User: What chemical problem does this site on the SseB N-terminal domain-containing protein from Kibdelosporangium pose for a nanobody?

Target sequence: MVAAFRRATVYAERHDTAIPMRDYPAGQGLWLPVYSSLAEMARSLGRECAFFSLSGADLLDDLVPCLTRAHGRIIAVMLDPDSAHAMAFPPVRGIVPDDIAVSGGGR

Starting nanobody: DVQLVESGGGVVQPGGSLRLSCVASGYTFNFPLAGWYRQAPGKEREKVAHILSNGFTDYADSAKGRFTISRDESKNTVYLQMNSLRPEDTAAYYCRALFFSSNGFYWGQGTLVTVSS

Structure prediction before any mutation:
Amino acid sequence: MVAAFRRATVYAERHDTAIPMRDYPAGQGLWLPVYSSLAEMARSLGRECAFFSLSGADLLDDLVPCLTRAHGRIIAVMLDPDSAHAMAFPPVRGIVPDDIAVSGGGR
Amino acid sequence: DVQLVESGGGVVQPGGSLRLSCVASGYTFNFPLAGWYRQAPGKEREKVAHILSNGFTDYADSAKGRFTISRDESKNTVYLQMNSLRPEDTAAYYCRALFFSSNGFYWGQGTLVTVSS
Repeated sequence: MVAAFRRATVYAERHDTAIPMRDYPAGQGLWLPVYSSLAEMARSLGRECAFFSLSGADLLDDLVPCLTRAHGRIIAVMLDPDSAHAMAFPPVRGIVPDDIAVSGGGR
Repeated sequence: DVQLVESGGGVVQPGGSLRLSCVASGYTFNFPLAGWYRQAPGKEREKVAHILSNGFTDYADSAKGRFTISRDESKNTVYLQMNSLRPEDTAAYYCRALFFSSNGFYWGQGTLVTVSS
């Protein structure tokens, strides 16, 4: 799953210069919604929106690490969050670079 | 079409400084992420520095304390100020940016930096 995601092109919403992310309850982390297609994005958001695209590899290897350091908070990627095929990519070893990976220990 | 054009490379003695520029054309200067990468002969390309659209910067360990990435929105330009240069900094330096568009990341053509006594 991770390997296929890394080769795929995904779409993300933007607001001017900002990349919208959502807080987890209790403020312990963020999640970044991304979409497998523009149709999926439009269905999930219920509106047209400004967007950008990149490979899953560039997202996991470059964008997520930089956003993590900028926010000082862990970031999980959520693919197609409002669909039956929604998939989470948590910030752990084997998914993101080791220097920003968290331990997968807690509940 | 988006183009990234680097300049400012050259030959410099150890301890010297260079300022690299990367000028973007084709879109308004709005990018979630831009950065500098380098590749020495026979080596893999490596990250040097990143800058987010909000101005936040991130550096590889080899660059911390010596290199500074910055941006000038009015000129559609990203800079890399390189100080205290060492022979191991010798490489082709590439600008890379993710633009707010459907086209993903773009690479510049590269600019050569040679640090030699």

Reply: The site mixes oily and charged groups. The target's F52, L54, L63, C66 and L67 offer hydrophobic surface, flanked by acidic D58 and D62 and basic R14 and R69. A binder has to cover the former without stranding the charges. Structures and outcomes here are model predictions, and experiments might disagree. Numbering is sequential along each chain, not an antibody scheme, and both chains have a D58.

User: Taking the starting binder as the incumbent, what impact do L52T and L98V have on binding strength?

Reply: Predicted binding strength decreases, so the incumbent stays. Binder L52, in CDR2, rests on target C66 and L67, while L98, in CDR3, covers target F52 and L54. The mutant has no reliable placement, but shortening both leucines plausibly leaves these patches underfilled.

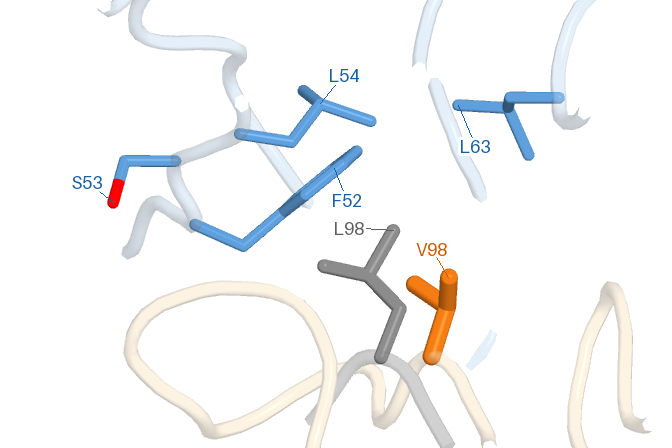
L98V near target F52, S53, L54 and L63, with the old side chain gray, the new one orange and target residues blue. Throughout, dashed lines are the polar contacts of just the one model drawn; the text goes by what most predictions agree on, which may be fewer bonds.

User: How does a mutant with P32L and F56D compare with the incumbent?

Reply: It is predicted to underperform. Binder P32, in CDR1, only grazes target I19, whereas F56, in CDR2, lies against target R69 and A70. The new contacts are uncertain. Aspartate might seem to suit an arginine, but it gives up the ring's broad surface, which could explain the loss.

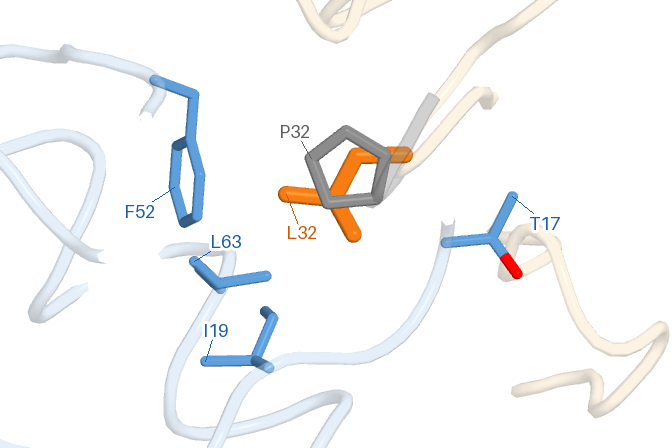
P32L beside target T17, I19, F52 and L63.

User: Do F100W and F105S disrupt association with the target?

Reply: No, predicted association is promoted, and this mutant becomes the incumbent. In CDR3, W100 keeps the phenylalanine's contacts with target R14, T17 and F52 and trades D16 for I19. S105 hydrogen-bonds to target D58, where F105 merely leaned on it. A broader ring in the loop and a hydroxyl beside the acid may both help. Meanwhile, binder L98 shifts from target F52 toward D58, and binder G104 loses its backbone hydrogen bond to target S53.

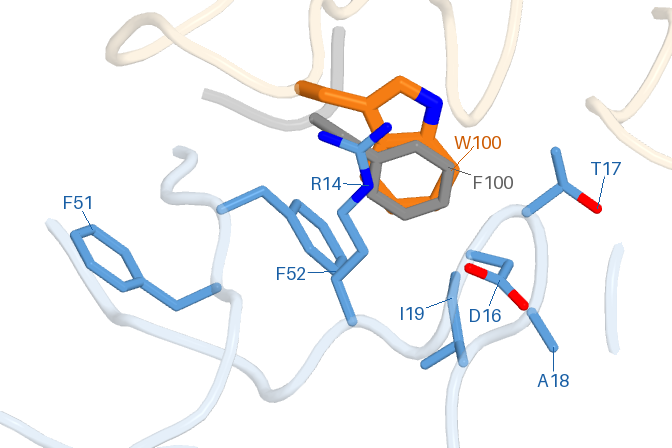
F100W among target R14, D16, T17, A18, I19, F51 and F52.

User: What consequence do L33F and N103L have for binding?

Reply: Predicted binding becomes much weaker. Binder L33, in CDR1, sits against target D62, L63 and C66, while N103, in CDR3, just brushes target T9 and S53. No dependable pose emerges for the mutant. A ring may be too bulky against the helix, though N103L could also contribute.

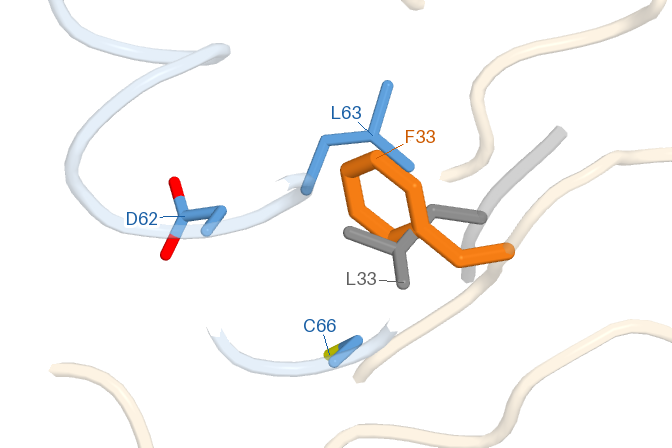
L33F against target D62, L63 and C66.

User: How do L52F and R96H affect binding strength?

Reply: Predicted strength decreases sharply. Binder R96, in CDR3, forms salt bridges with target D58 and D62, a job that the shorter, mostly neutral histidine is ill equipped for. Phenylalanine may also fit target C66 and L67 less well than leucine. With the mutant's placement unresolved, both explanations are inferences.

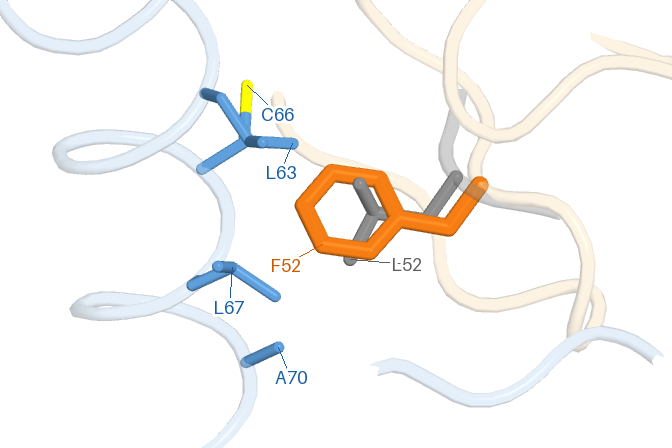
L52F facing target L63, C66, L67 and A70.

User: How do N54S and S101D fare against the incumbent?

Reply: The mutant is predicted to outperform it and takes its place. Binder position 54, in CDR2, has no lasting contact before or after. S101, in CDR3, also has none by this stage, but D101 forms a salt bridge with target R14. That pairing is a plausible source of the gain, although the edits are not tested separately.

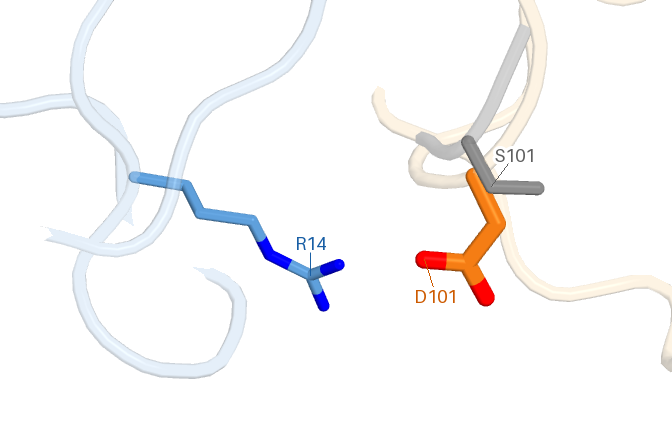
S101D beside target R14.

User: Is association disrupted by L52R and D58Y?

Reply: Yes, predicted association is severely disrupted. Binder D58, in CDR2, makes a salt bridge with target R69, which tyrosine cannot replace. L52R puts a charge where leucine covers nonpolar target C66 and L67. The mutant cannot be placed with confidence, and either mismatch could be responsible.

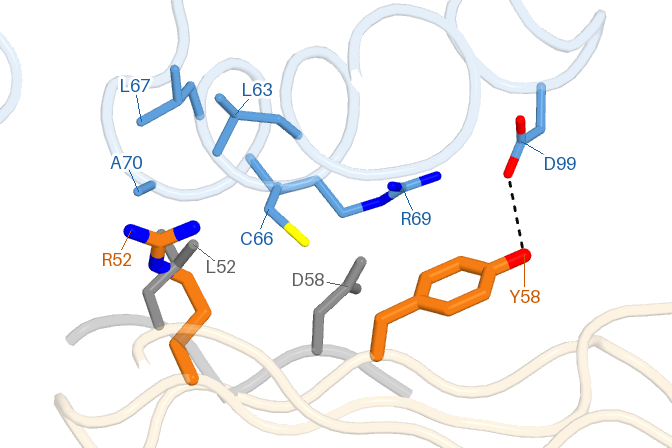
L52R and D58Y near target L63, C66, L67, R69, A70 and D99.

User: What happens to binding with L33M and L98I?

Reply: It is predicted to become weaker. Binder M33 keeps target D62 and L63 but loses C66, and I98 touches target L54 where the leucine touched D58. Binder S102 and G104 gain hydrogen bonds with target S53, yet these apparently do not compensate. Both edits stay hydrophobic, which suggests that shape matters too.

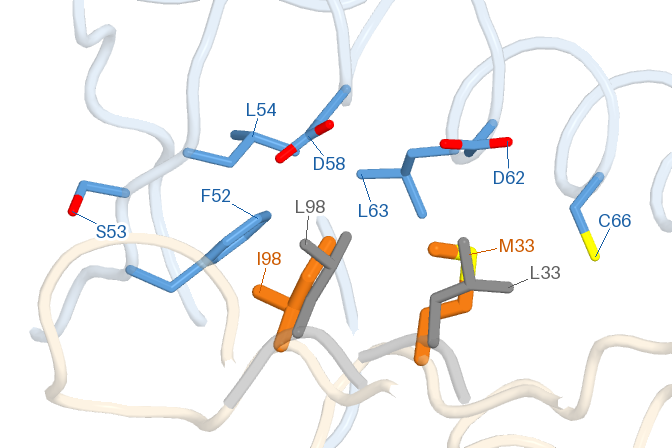
L33M and L98I with target F52, S53, L54, D58, D62, L63 and C66.

User: What is the impact of P32V and S53A?

Reply: Predicted binding strength increases, making this the new incumbent. Binder P32 by now touches target F52, and V32 keeps that contact while also reaching L63. In CDR2, A53 rests against target T17, replacing the serine's hydrogen bond to its backbone. Binder L98 also moves from target D58 to L54. Better nonpolar contact may be the reason, with the credit shared.

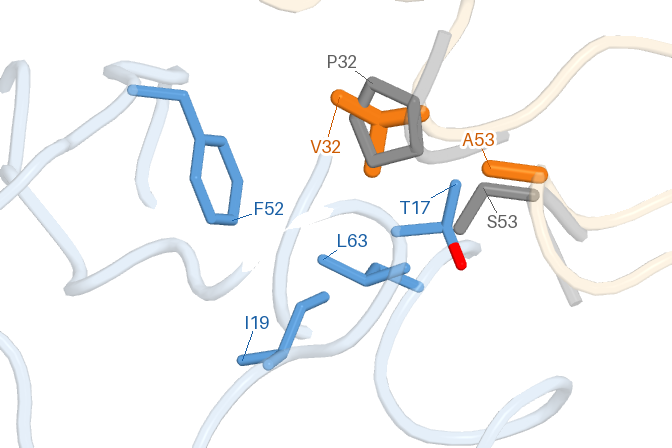
P32V and S53A near target T17, I19, F52 and L63.

User: Where does a mutant with L33I and F56G stand?

Reply: It is predicted to fall short of the incumbent. Binder I33 adds target L63 to the leucine's current contacts, D62 and C66, but V32 loses L63. G56 only skims target C66 and A70, which the ring covered along with R69. Binder D58 gains contact with target C66 but approaches acidic target D99, and binder K64 nears target R69. Lost surface and like-charge repulsion may both hurt.

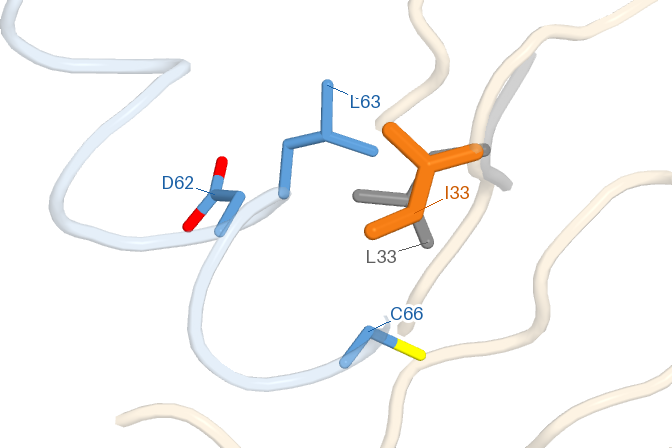
L33I against target D62, L63 and C66.

User: Do V32D and D58F interfere with association?

Reply: Yes, heavily, according to the prediction. V32D introduces a charge where valine touches hydrophobic target F52 and L63, and D58F removes the binder's acidic partner for target R69. Both look costly, but the mutant's pose is too uncertain to show which matters more.

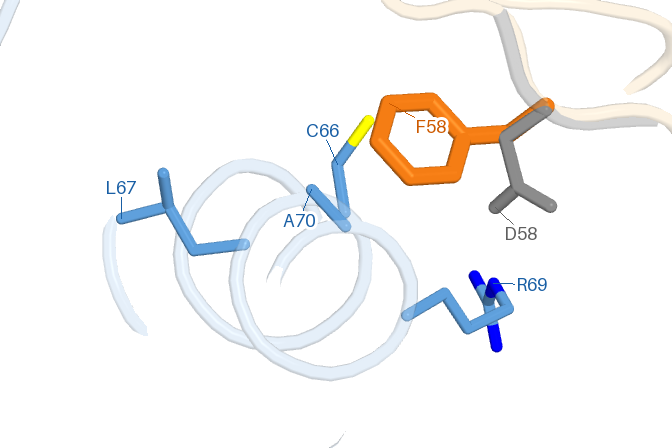
D58F near target C66, L67, R69 and A70, with the mutant laid onto the earlier design's pose.

User: What follows from T28S and N103S?

Reply: Predicted binding is essentially unchanged, and the incumbent stays. Binder position 28, in CDR1, makes no steady contact with either side chain. S103 lightly touches target T9, S53 and L54, where N103 had no firm hold, and binder L98 slides from target L54 to D58. Conservative edits at the margins seem to matter little.

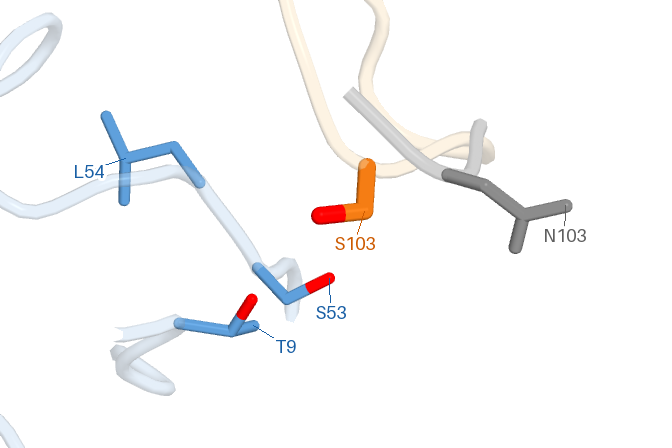
N103S near target T9, S53 and L54.

User: What do D58Q and W100Q do to binding strength?

Reply: Predicted strength drops steeply. Binder Q58 touches target C66 and R69 but cannot form the salt bridge. Q100 hydrogen-bonds to target R14 while giving up the tryptophan's contacts with T17, I19 and F52, and binder V32 loses target L63. New backbone hydrogen bonds from binder D101 and S102 to target F51 and S53 appear to be poor compensation for the charge pair and the ring.

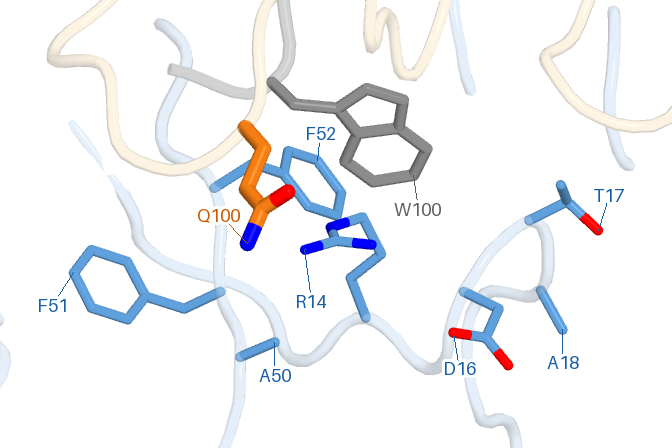
W100Q among target R14, D16, T17, A18, A50, F51 and F52.

User: How do L98M and D101R compare with the incumbent?

Reply: The mutant is predicted to roughly match it and is not carried forward. Binder M98 spans target L54 and D58, where leucine touches only L54. D101 makes only faint contact with target R14 in the incumbent, and R101 instead forms a backbone hydrogen bond with target S53. Binder W100 gains target A18 and N103 bonds to target S53, while A53 loses target T17. Since the charge reversal is tolerated here, the earlier salt bridge to R14 seems dispensable.

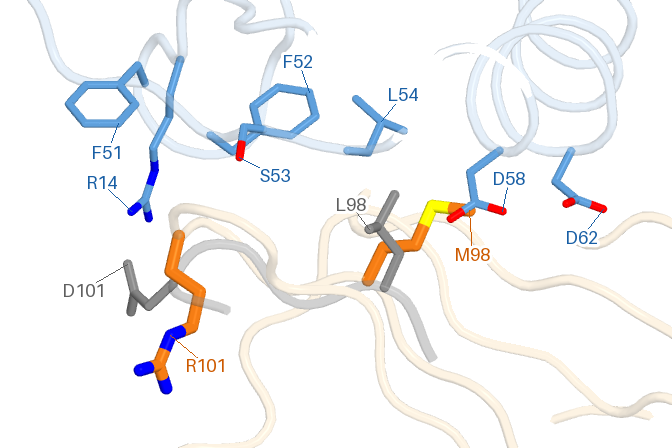
L98M and D101R with target R14, F51, F52, S53, L54, D58 and D62.

User: Does L33I together with S105E disrupt association?

Reply: Yes, predicted association suffers. Binder I33 again touches target D62, L63 and C66, and L98 gains target F52. E105, however, replaces the serine's hydrogen bond to target D58 with a negative charge right beside that acid. Repulsion is a likely cause, though L33I is never tested alone and may share the blame.

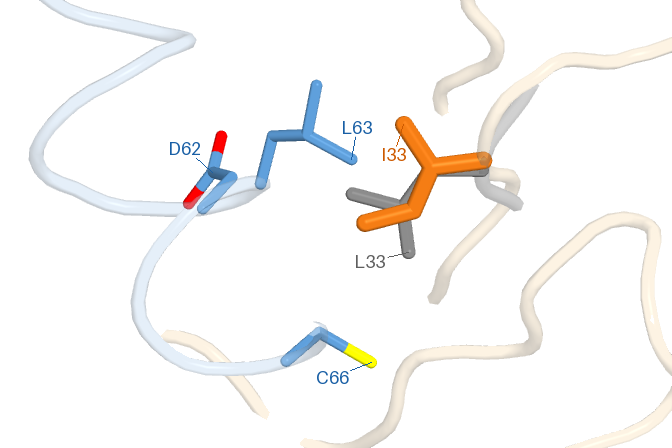
L33I beside target D62, L63 and C66.

User: What is the consequence of A34M and W100F?

Reply: Predicted binding becomes weaker. Binder position 34, at the end of CDR1, has no stable target contact as alanine or methionine, and F100 touches the same target residues as tryptophan: R14, T17, I19 and F52. The contacts do not explain the loss. The smaller ring may cover less surface, or methionine may disturb the nanobody's own packing.

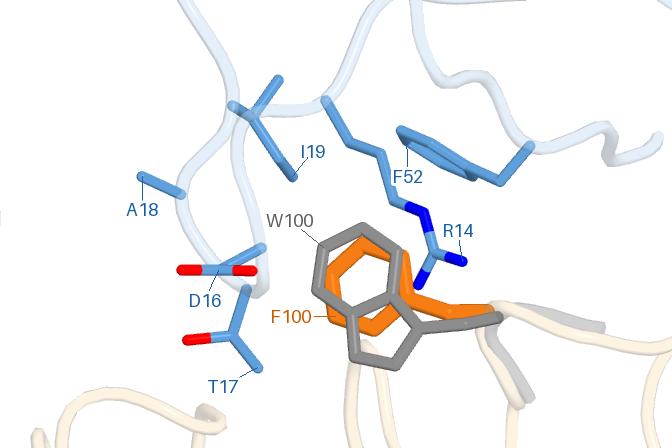
W100F among target R14, D16, T17, A18, I19 and F52.

User: What effect do L52I and L98F have on binding strength?

Reply: Predicted strength decreases. Binder I52 keeps target C66 but loses L67, and F98 leaves target L54 for D58 and D62. Each edit gives up a hydrophobic partner, and the ring ends up against acids, which plausibly accounts for the decline.

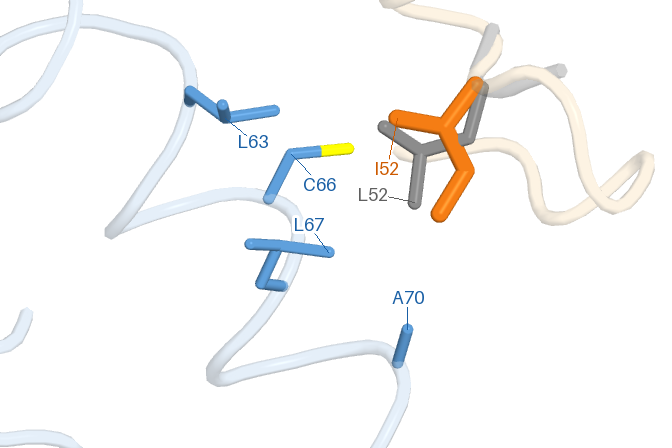
L52I facing target L63, C66, L67 and A70.

User: Which design is best overall?

Reply: The standing incumbent, which carries P32V, S53A, N54S, F100W, S101D and F105S. It is predicted to bind far better than the starting design, with a confidently modelled interface.

Its sequence is: DVQLVESGGGVVQPGGSLRLSCVASGYTFNFVLAGWYRQAPGKEREKVAHILASGFTDYADSAKGRFTISRDESKNTVYLQMNSLRPEDTAAYYCRALFWDSNGSYWGQGTLVTVSS

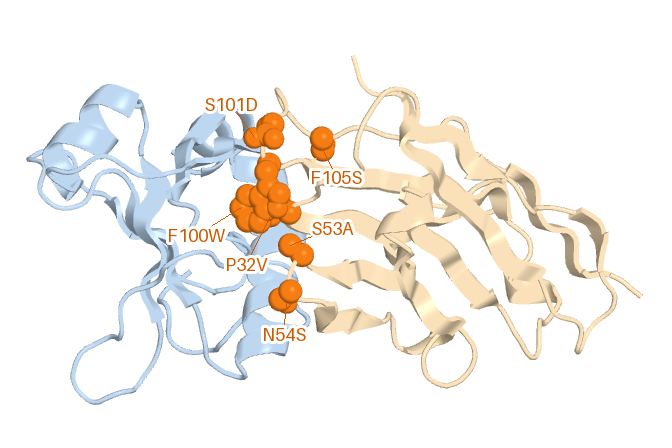
The final complex, with the target pale blue, the binder pale orange and side chains that differ from the start shown as orange spheres.

User: What does this target want from a binder?

Reply: The predictions favor well-fitted hydrophobic side chains bordered by complementary charges, although paired edits leave each position's share uncertain. On the binder, that means leucines at 33 and 52 and phenylalanine at 56 along the target helix from D62 to A70. It also means valine at 32 against target F52 and L63, alanine at 53 against target T17, leucine or perhaps methionine at 98 against target L54, and tryptophan at 100 across target R14, T17, I19 and F52.

Among polar contacts, the predictions favor binder R96 facing target D58 and D62, supported by hydrogen bonds from binder S105 to target D58 and from framework Y37 to target D62. Binder D58 should keep its charge opposite target R69, since every mutant replacing it fares far worse. Binder positions 28, 101 and 103 look more forgiving.

The predictions argue against charges at binder 32 or 52, rings at 33, 52 or 98, an acid at 105, and stripping the aromatic surface from 56 or 100.